The target is a ketosteroid isomerase homolog from Parapedobacter, possibly a single domain of it: MKTFYSLITLVGLVACNPQGQEGASTIERTVEAFRQALVDADTAALERLTAASLSYGHSSGIVESKEEFIRTLATGASNFLSIRLSDQQITTSGDVAIVRHQLEAETADAGKDPATIRLQVMTVWQRADGQWKLLARQAVR

The starting design is a 64-residue minibinder: VTKWEKLSPEQRRLIRAKAEELLRKGLIKKIVIAKGYLVLVANDDDIAYYFDEKGKLHVLRIGY

In silico complex, binder last:
Amino acid sequence: MKTFYSLITLVGLVACNPQGQEGASTIERTVEAFRQALVDADTAALERLTAASLSYGHSSGIVESKEEFIRTLATGASNFLSIRLSDQQITTSGDVAIVRHQLEAETADAGKDPATIRLQVMTVWQRADGQWKLLARQAVR
Amino acid sequence: VTKWEKLSPEQRRLIRAKAEELLRKGLIKKIVIAKGYLVLVANDDDIAYYFDEKGKLHVLRIGY
Repeated sequence: MKTFYSLITLVGLVACNPQGQEGASTIERTVEAFRQALVDADTAALERLTAASLSYGHSSGIVESKEEFIRTLATGASNFLSIRLSDQQITTSGDVAIVRHQLEAETADAGKDPATIRLQVMTVWQRADGQWKLLARQAVR
Repeated sequence: VTKWEKLSPEQRRLIRAKAEELLRKGLIKKIVIAKGYLVLVANDDDIAYYFDEKGKLHVLRIGY
């Protein structure tokens, strides 16, 4: 009976889950957690998912620090009702991942009517201690 | 940034007076409470403001 090679499956499972306690073990799961945190304006999640040196570039050419980025979402000055990501492409090089996707979102910024936006986005992620953190983001129209 | 309901009555009076002056002068177009924060909607669509608890005005840059 050759079922002892089923132990390889257990090793594969361990290798597929090397990250921390929150279940965001892959870059794909991390990107989804970030998408949800943006929609929820979940500041605790945004703090955990972003690097201290975050460089967050908007399609307007404005660049925010981590503190500025989180404050704008926390106050609702920028407010995502929904975000849809499509055409996602991931390139991984060691502990760095570059994720590109199209972003379509509905917004309802404080005091403004709902709107729809469409962007092309590049994000740069760095893995440390099994956790991916957003290092840089740039969007263009 | 401090939620509106967590400010003292004195802080709220000061901030309200400053915000209303900006509105009367046409420097902002509306005052709203969003997610518990007082947010000042600017004439420029890419900008909003908020006051800290000492009444100092800060800029929020809206963008995606």

The site on the target includes a helical stretch from Arg71 to Thr75, the loop from Gly76 to Phe80, and a second loop from Asp109 to Lys112. Strand residues such as His58, Thr107, Ile117 and Arg137 surround the binder's C-terminus.

All structures and outcomes here come from computation, with nothing measured in the lab. Each design is made from the reference, the best sequence so far, which changes only when a design beats it.

## Design 1: the C-terminal tyrosine

We begin with p.Tyr64Thr. The binder's Tyr64 rests against target Phe80, Thr107 and Ile117, hydrogen-bonds to Asp109, and makes backbone hydrogen bonds to His58 and Arg137.

The predicted effect on binding is a large impairment. The variant has no reliable placement on the target. Threonine keeps a hydroxyl but lacks the ring's reach and surface, which suggests that the tyrosine serves as an anchor.

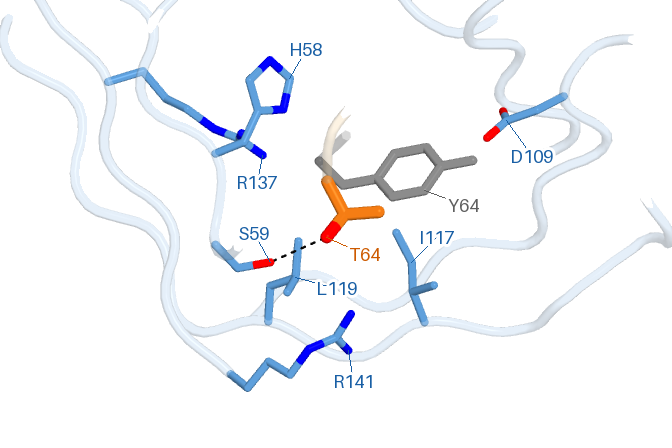
p.Tyr64Thr near target His58, Asp109, Ile117 and Arg137, with the old side chain gray, the new one orange and target residues blue. These views use one predicted model apiece and draw its polar contacts as dashes; a bond that most other predictions lack is treated as absent in the text.

## Design 2: positions 30 and 64

In p.Lys30Asn/p.Tyr64Thr, the same tyrosine replacement is joined by one in the binder's first strand, where Lys30 touches target Gly111 and hydrogen-bonds to its backbone.

Assessed by computation, the binder falls far short of the reference. Again no dependable complex emerges. Thr64 did that alone, so we learn little about Asn30.

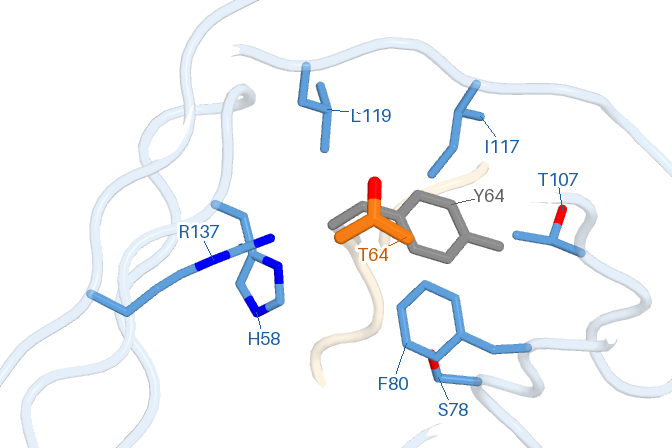
p.Tyr64Thr near target His58, Phe80, Thr107 and Ile117.

## Design 3: two binder loops

Next is p.Lys35Arg/p.Ile62Val. The binder's Lys35 lies against target Thr75 and Gly76, and its Ile62 against target Ala77.

Set against the reference, the pair is predicted to perform far better. Arg35 touches target Ala41 and Thr75 and hydrogen-bonds to Asn79, while Val62 meets both Ala77 and Asp109. The binder's Tyr64 gains a hydrogen bond to target Thr107, although the tail's backbone bonds to His58 disappear. Arginine's extra donors or valine's compactness could be responsible, and neither is isolated. This becomes the reference.

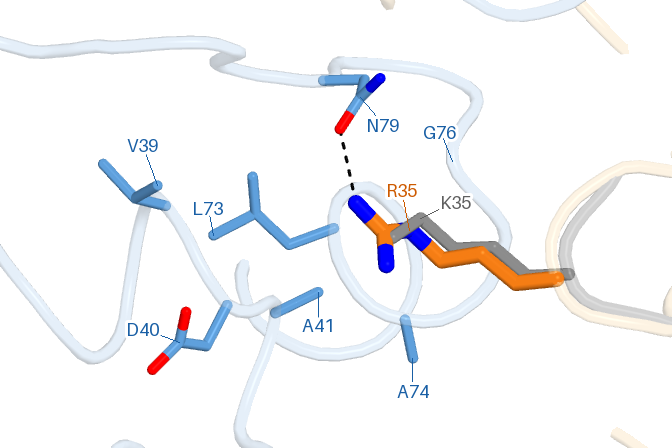
p.Lys35Arg near target Ala41, Gly76 and Asn79.

## Design 4: a loop leucine

The replacement p.Leu27Ile changes a binder residue with no steady target contact.

The binder bearing it is expected to perform like the reference. Ile27 also stays clear of the target, so shifting the side chain's branch point probably matters little. Leu27 stays.

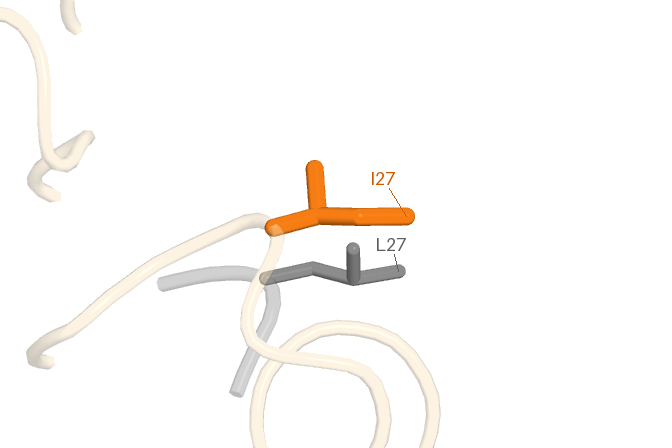
p.Leu27Ile, with no target residue close enough to draw.

## Design 5: the third-strand tyrosine

With p.Tyr50Trp, we enlarge a binder side chain that leans on target Arg71 and hydrogen-bonds to it.

In the model, this variant looks like a much worse binder than the reference. Trp50 still touches Arg71, but without the hydrogen bond. The binder's Arg35 also loses target Thr75, and its Tyr64 loses the bond to Thr107. These distant changes suggest that the larger ring disturbs how the whole binder sits.

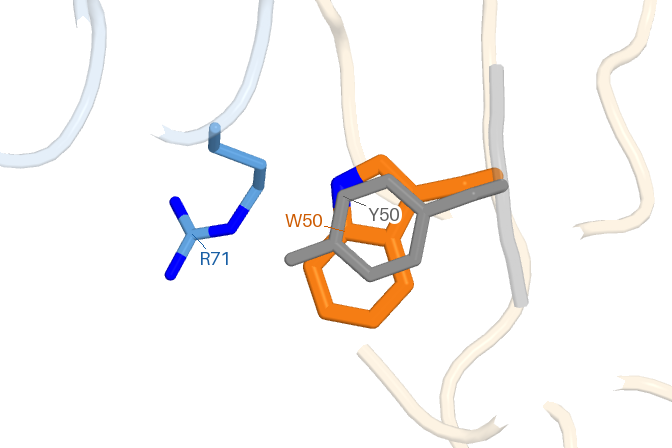
p.Tyr50Trp beside target Arg71.

## Design 6: the neighboring phenylalanine

One position along, p.Phe51Ile replaces a binder residue that makes no lasting contact with the target.

The computed verdict is a probable improvement. Ile51 makes no contact either, but the binder's Ala34 now meets target Ala110, and its Arg35 adds Gly76 and a bond to the backbone of target Val39. Isoleucine suits strands and may subtly reshape the binder's sheet. Tyr50 leaves target Arg71 altogether, so that hydrogen bond appears dispensable. This is the new reference.

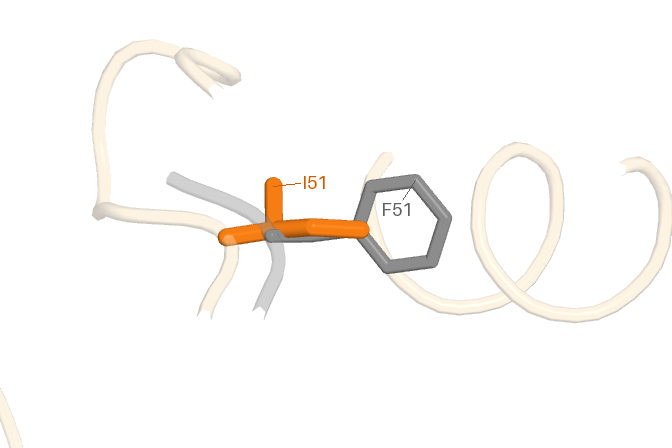
p.Phe51Ile, with no target residue near enough to show.

## Design 7: positions 35 and 62

Now comes p.Arg35Lys/p.Val62Ser. The binder's Arg35 touches target Ala41, Thr75 and Gly76, and hydrogen-bonds to Asn79 and the backbones of Val39 and Asp40. Its Val62 touches target Ala77 and Asp109.

On assessment, the binder is predicted to underperform the reference. Lys35 keeps Gly76 and Asn79 but loses the rest. Ser62 bonds to target Lys112 and gives up Ala77, and Tyr64 loses its bond to Thr107. A small polar serine may cover Ala77's methyl group poorly, though either replacement could be responsible.

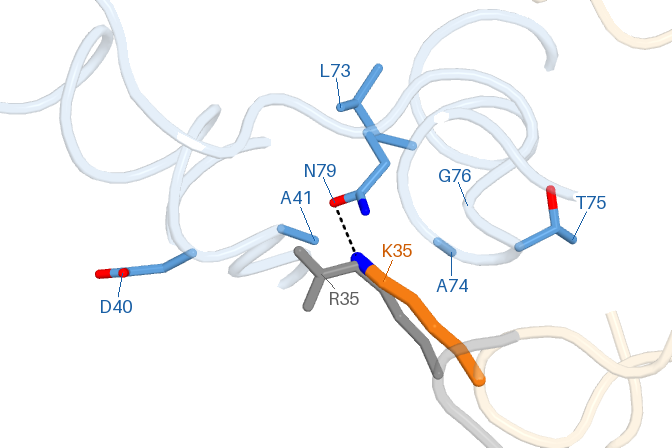
p.Arg35Lys near target Asp40, Ala41, Thr75 and Asn79.

## Design 8: an amide at the terminus

The replacement is p.Tyr64Asn. In this reference, the binder's Tyr64 contacts target Phe80 and Ile117, hydrogen-bonds to Thr107 and Asp109, and bonds through its backbone to Arg137.

Its predicted standing is below the reference. Asn64 makes backbone bonds to target His58 and Arg137 and touches Ile117 and Leu119, but misses Phe80, Thr107 and Asp109. Backbone bonds apparently cannot make up for the missing ring and hydroxyl.

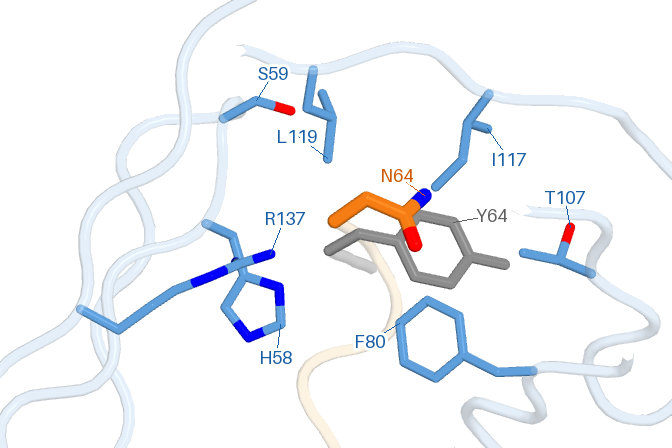
p.Tyr64Asn among target His58, Phe80, Ile117 and Arg137.

## Design 9: a loop asparagine

In p.Asn43Tyr, the old binder residue has no regular partner on the target.

The binder carrying the tyrosine is modelled as level with the reference. Tyr43 finds no partner either, and Arg35 slips off target Thr75 at no evident cost. An aromatic ring presumably needs a surface within reach to help. Asn43 stays.

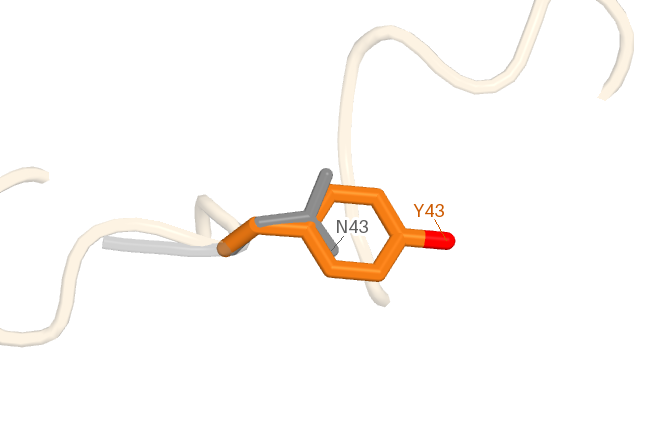
p.Asn43Tyr, with no target residue in drawing range.

## Design 10: three loop positions

Here p.Arg35Leu/p.Asp45Glu/p.Tyr64Met alters three binder contacts: Arg35's network around target Asn79, Asp45's backbone bond to target Lys112, and Tyr64's seat by target Phe80 and Asp109.

The variant looks, by prediction, like a far weaker binder than the reference. It settles into no trustworthy position. Leucine and methionine cannot supply the side-chain hydrogen bonds of arginine and tyrosine, a plausible cause, but the three effects are inseparable.

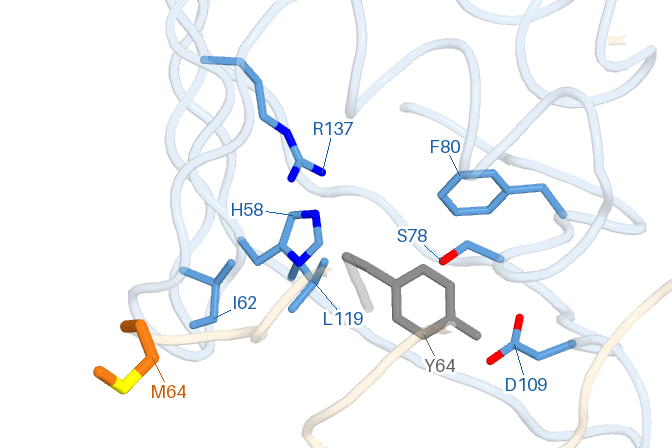
p.Tyr64Met, laid onto the earlier design's pose, near target Phe80, Asp109 and Arg137.

## Design 11: positions 35, 60 and 63

The set p.Arg35Leu/p.Leu60Thr/p.Gly63Tyr again replaces the arginine facing target Asn79. It also changes the binder's Leu60, which touches target Arg71 and Ala77, and Gly63, whose backbone bonds to target Ser78.

The computed result is a severe impairment. No convincing arrangement of the complex is found. Lost hydrogen bonds at 35, less nonpolar surface at 60 and crowding at 63 could each contribute.

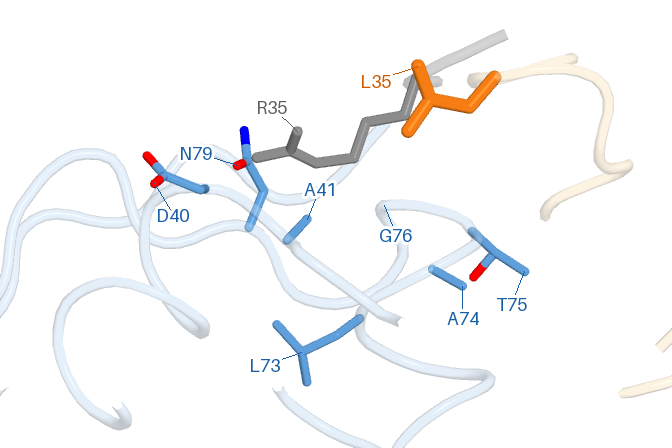
p.Arg35Leu near target Asp40, Ala41, Gly76 and Asn79.

## Design 12: two aromatic rings

Next we have p.Arg61Tyr/p.Val62Phe. The binder's Arg61 lies along target Ile62 and Glu64, and its Val62 sits by target Ala77 and Asp109.

Once assessed, the binder trails the reference in predicted binding. Yet Tyr61 keeps both partners and adds a backbone bond to target Thr72, while Phe62 extends to Ala110 and Lys112. The contacts do not explain the decline, though losing a positive charge beside target Glu64 might play a part.

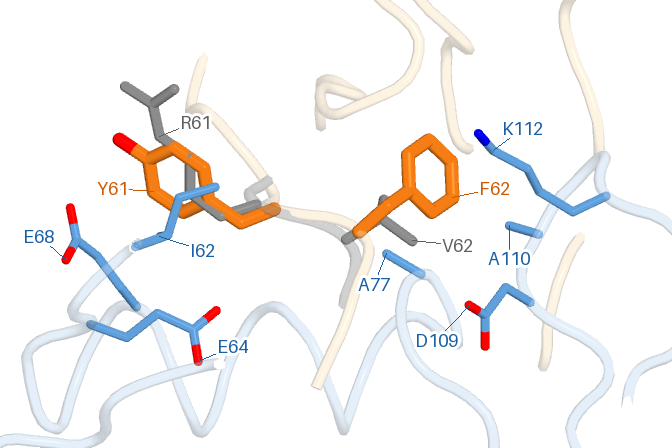
p.Arg61Tyr/p.Val62Phe near target Ile62, Glu64, Ala77 and Asp109.

## Design 13: the fourth-strand leucine

On its own, p.Leu60Ala shortens the binder side chain that spans target Arg71 and Ala77.

It stands far below the reference in the prediction. The binder no longer has a well-defined place on the target. Leucine probably fills a space beside the target helix that a lone methyl group cannot.

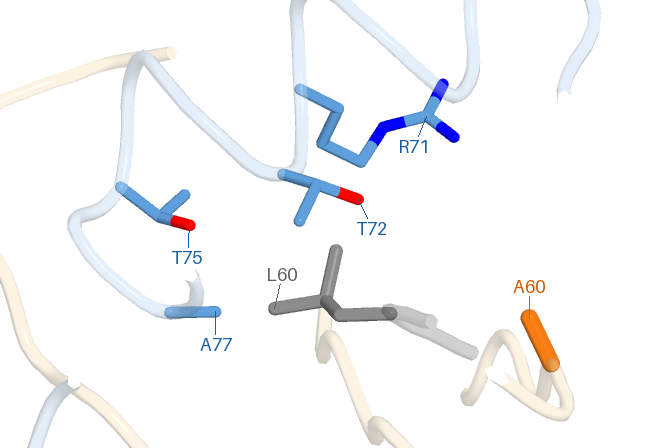
p.Leu60Ala, laid onto the earlier design's pose, near target Arg71, Thr75 and Ala77.

## Design 14: proline in the tail

The replacement p.Val62Pro changes the binder's contact with target Ala77 and Asp109.

The binder bearing proline is expected to match the reference. Pro62 keeps Ala77 and loses Asp109, while the binder's Leu60 picks up target Thr75 and its Arg61 gains a backbone bond to Thr72. A compact nonpolar residue seems sufficient here. Val62 stays.

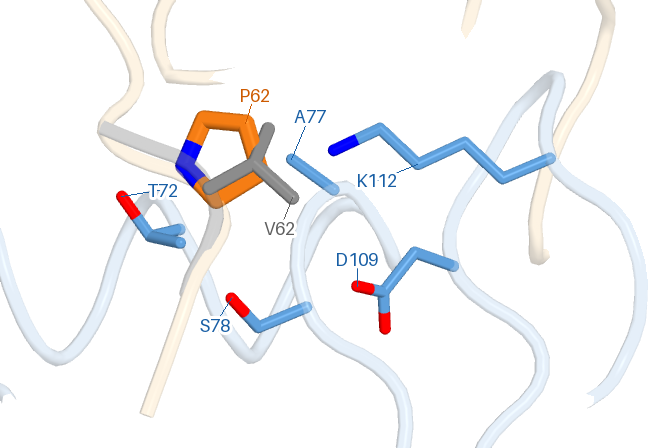
p.Val62Pro near target Ala77, Ser78 and Asp109.

## Design 15: the second-strand valine

In p.Val39His, the binder's valine starts out between target Thr75 and Ala110.

This variant looks much worse than the reference as a predicted binder. His39 keeps both partners, adds Gly76 and Ala77, and bonds to Thr75's backbone. However, the binder's Val32 and Ala34 both lose target Ala110. A larger, polar ring may wedge apart surfaces that valine lets meet.

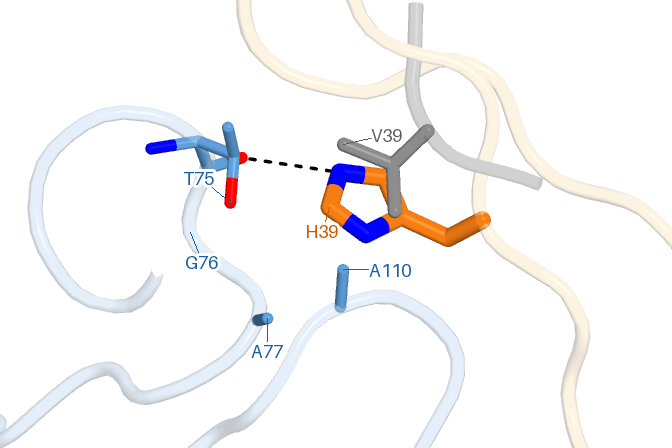
p.Val39His among target Thr75, Gly76, Ala77 and Ala110.

## Design 16: threonine in a new background

We return to p.Tyr64Thr, now with Arg35, Ile51 and Val62 in the binder. Tyr64 still lies against target Phe80 and Ile117 and bonds to Thr107 and Asp109.

The modelled effect is a probable impairment, milder than in design 1. This time the complex holds: Thr64 bonds to target Ser59, makes backbone bonds to His58 and Arg137, and touches Ile117 and Leu119. Like asparagine, it misses Phe80, Thr107 and Asp109. The accumulated replacements may cushion the loss.

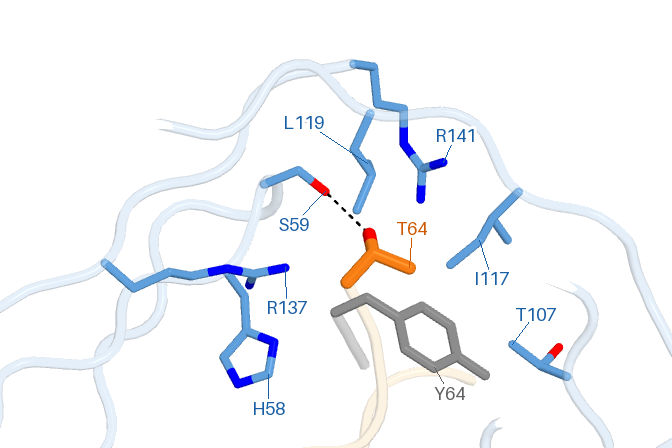
p.Tyr64Thr near target His58, Ser59, Ile117 and Arg137.

## Design 17: positions 34, 35 and 41

The set is p.Ala34Tyr/p.Arg35Gln/p.Val41Asn. The binder's Ala34 touches target Ala110, its Arg35 reaches from target Val39 to Asn79, and its Val41 only grazes target Ala110 and Gly111.

Assessed in the model, the binder badly underperforms the reference. Tyr34 takes over the bond to target Asn79, Asn41 bonds to Ala110's backbone, and Gln35 has no stable contact. The new bonds may not repay the loss of the long, charged side chain, but no single replacement can be blamed.

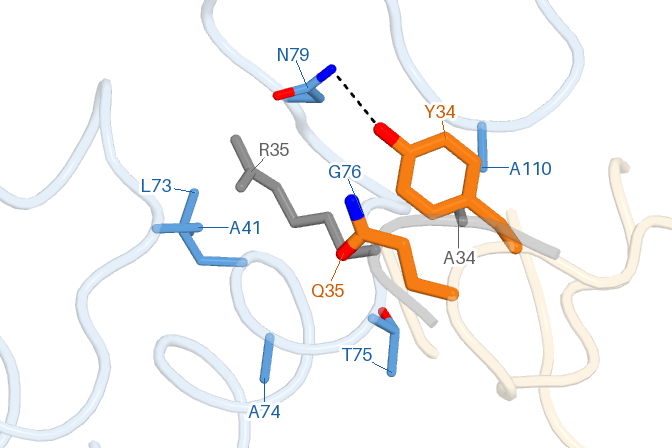
p.Ala34Tyr/p.Arg35Gln near target Ala41, Gly76, Asn79 and Ala110.

## Design 18: facing the target helix

In p.Arg35His/p.Tyr37Leu/p.Leu60Met, all three binder residues border the helix. Arg35 touches target Thr75 and Gly76, Tyr37 covers Ala74 and Thr75, and Leu60 meets Arg71 and Ala77.

The set's computed standing is far behind the reference. Its position on the target is too uncertain to read contacts from. Reshaping three side chains along one surface may spoil the fit, with each one's share unknown.

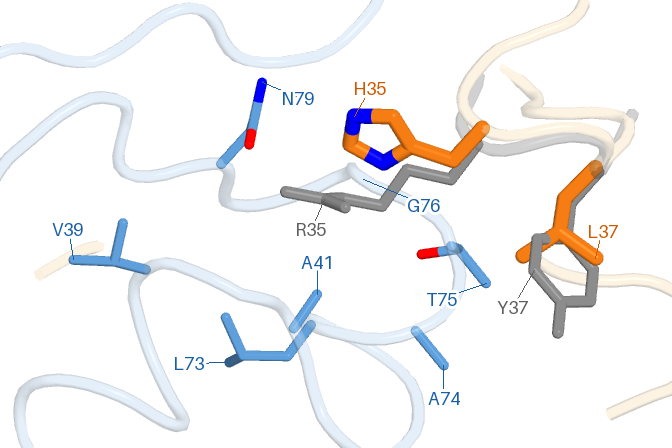
p.Arg35His/p.Tyr37Leu near target Ala41, Ala74, Thr75 and Asn79.

## Design 19: positions 1, 27 and 35

The replacements are p.Val1Met/p.Leu27Ile/p.Arg35Lys. The binder's Val1 touches target Arg71 and Thr75, Leu27 has no steady contact, and Arg35 holds its network around target Ala41 and Asn79.

The binder bearing all three is predicted to outperform the reference. Met1 adds target Ala74, and the binder's Leu60 gains Thr75. Lys35 keeps Ala41, Thr75, Gly76 and the Asn79 bond, so arginine's extra bonds to the target backbone seem optional. Ile27 remains away from the target and was neutral in design 4. Methionine's longer reach along the helix is a plausible contributor, though it was never tested alone. All three are kept.

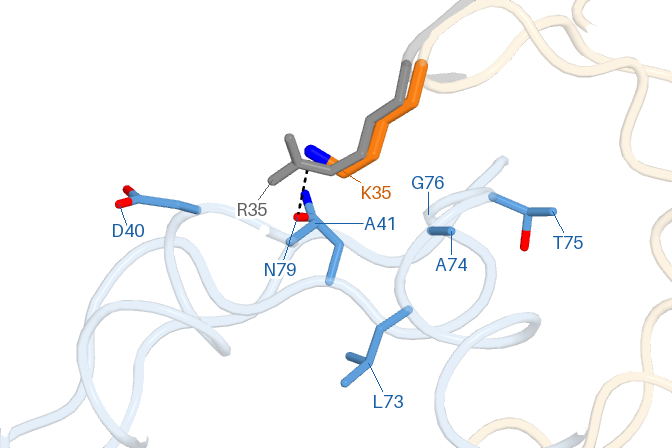
p.Arg35Lys near target Ala41, Thr75, Gly76 and Asn79.

## What the target asks of a binder

Design 19 is the best overall, and is predicted to bind far better than the start. With position 35 back to lysine, its net change is p.Val1Met/p.Leu27Ile/p.Phe51Ile/p.Ile62Val.

Its sequence is: MTKWEKLSPEQRRLIRAKAEELLRKGIIKKIVIAKGYLVLVANDDDIAYYIDEKGKLHVLRVGY

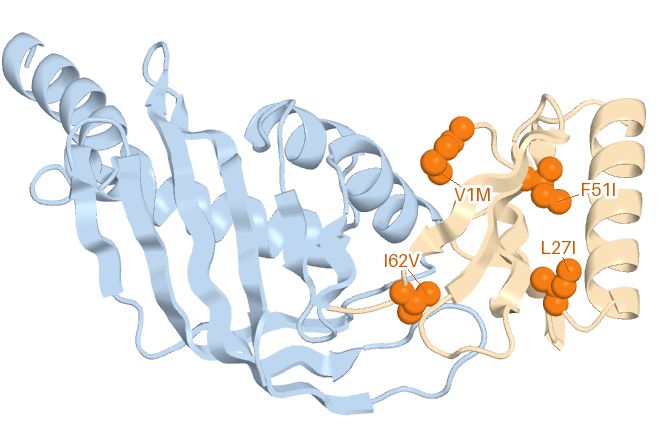
The final complex, with the target pale blue, the binder pale orange and side chains that differ from the start as orange spheres.

The predictions favor a tyrosine at binder position 64, with its ring against target Phe80 and Ile117 and hydrogen bonds to Thr107 and Asp109. They favor leucine at 60 and valine at 39, nonpolar side chains that fit closely around target Thr75. Met1, Tyr37 and Tyr50 complete the binder's cover of that helix, while its Lys30 and Val32 meet the target's Ala110–Gly111 loop.

Binder position 35 appears to need a long, positively charged residue, lysine or arginine, that reaches target Asn79, although it was only ever changed in combination. Position 62 does well with compact valine or proline against target Ala77. Isoleucine is preferred to phenylalanine at 51, even without touching the target.

The predictions argue against small polar residues at binder position 64, alanine at 60, histidine at 39 and tryptophan at 50. Extra contacts alone are a poor guide on this target, since bulkier side chains can touch more of it and still lower predicted binding.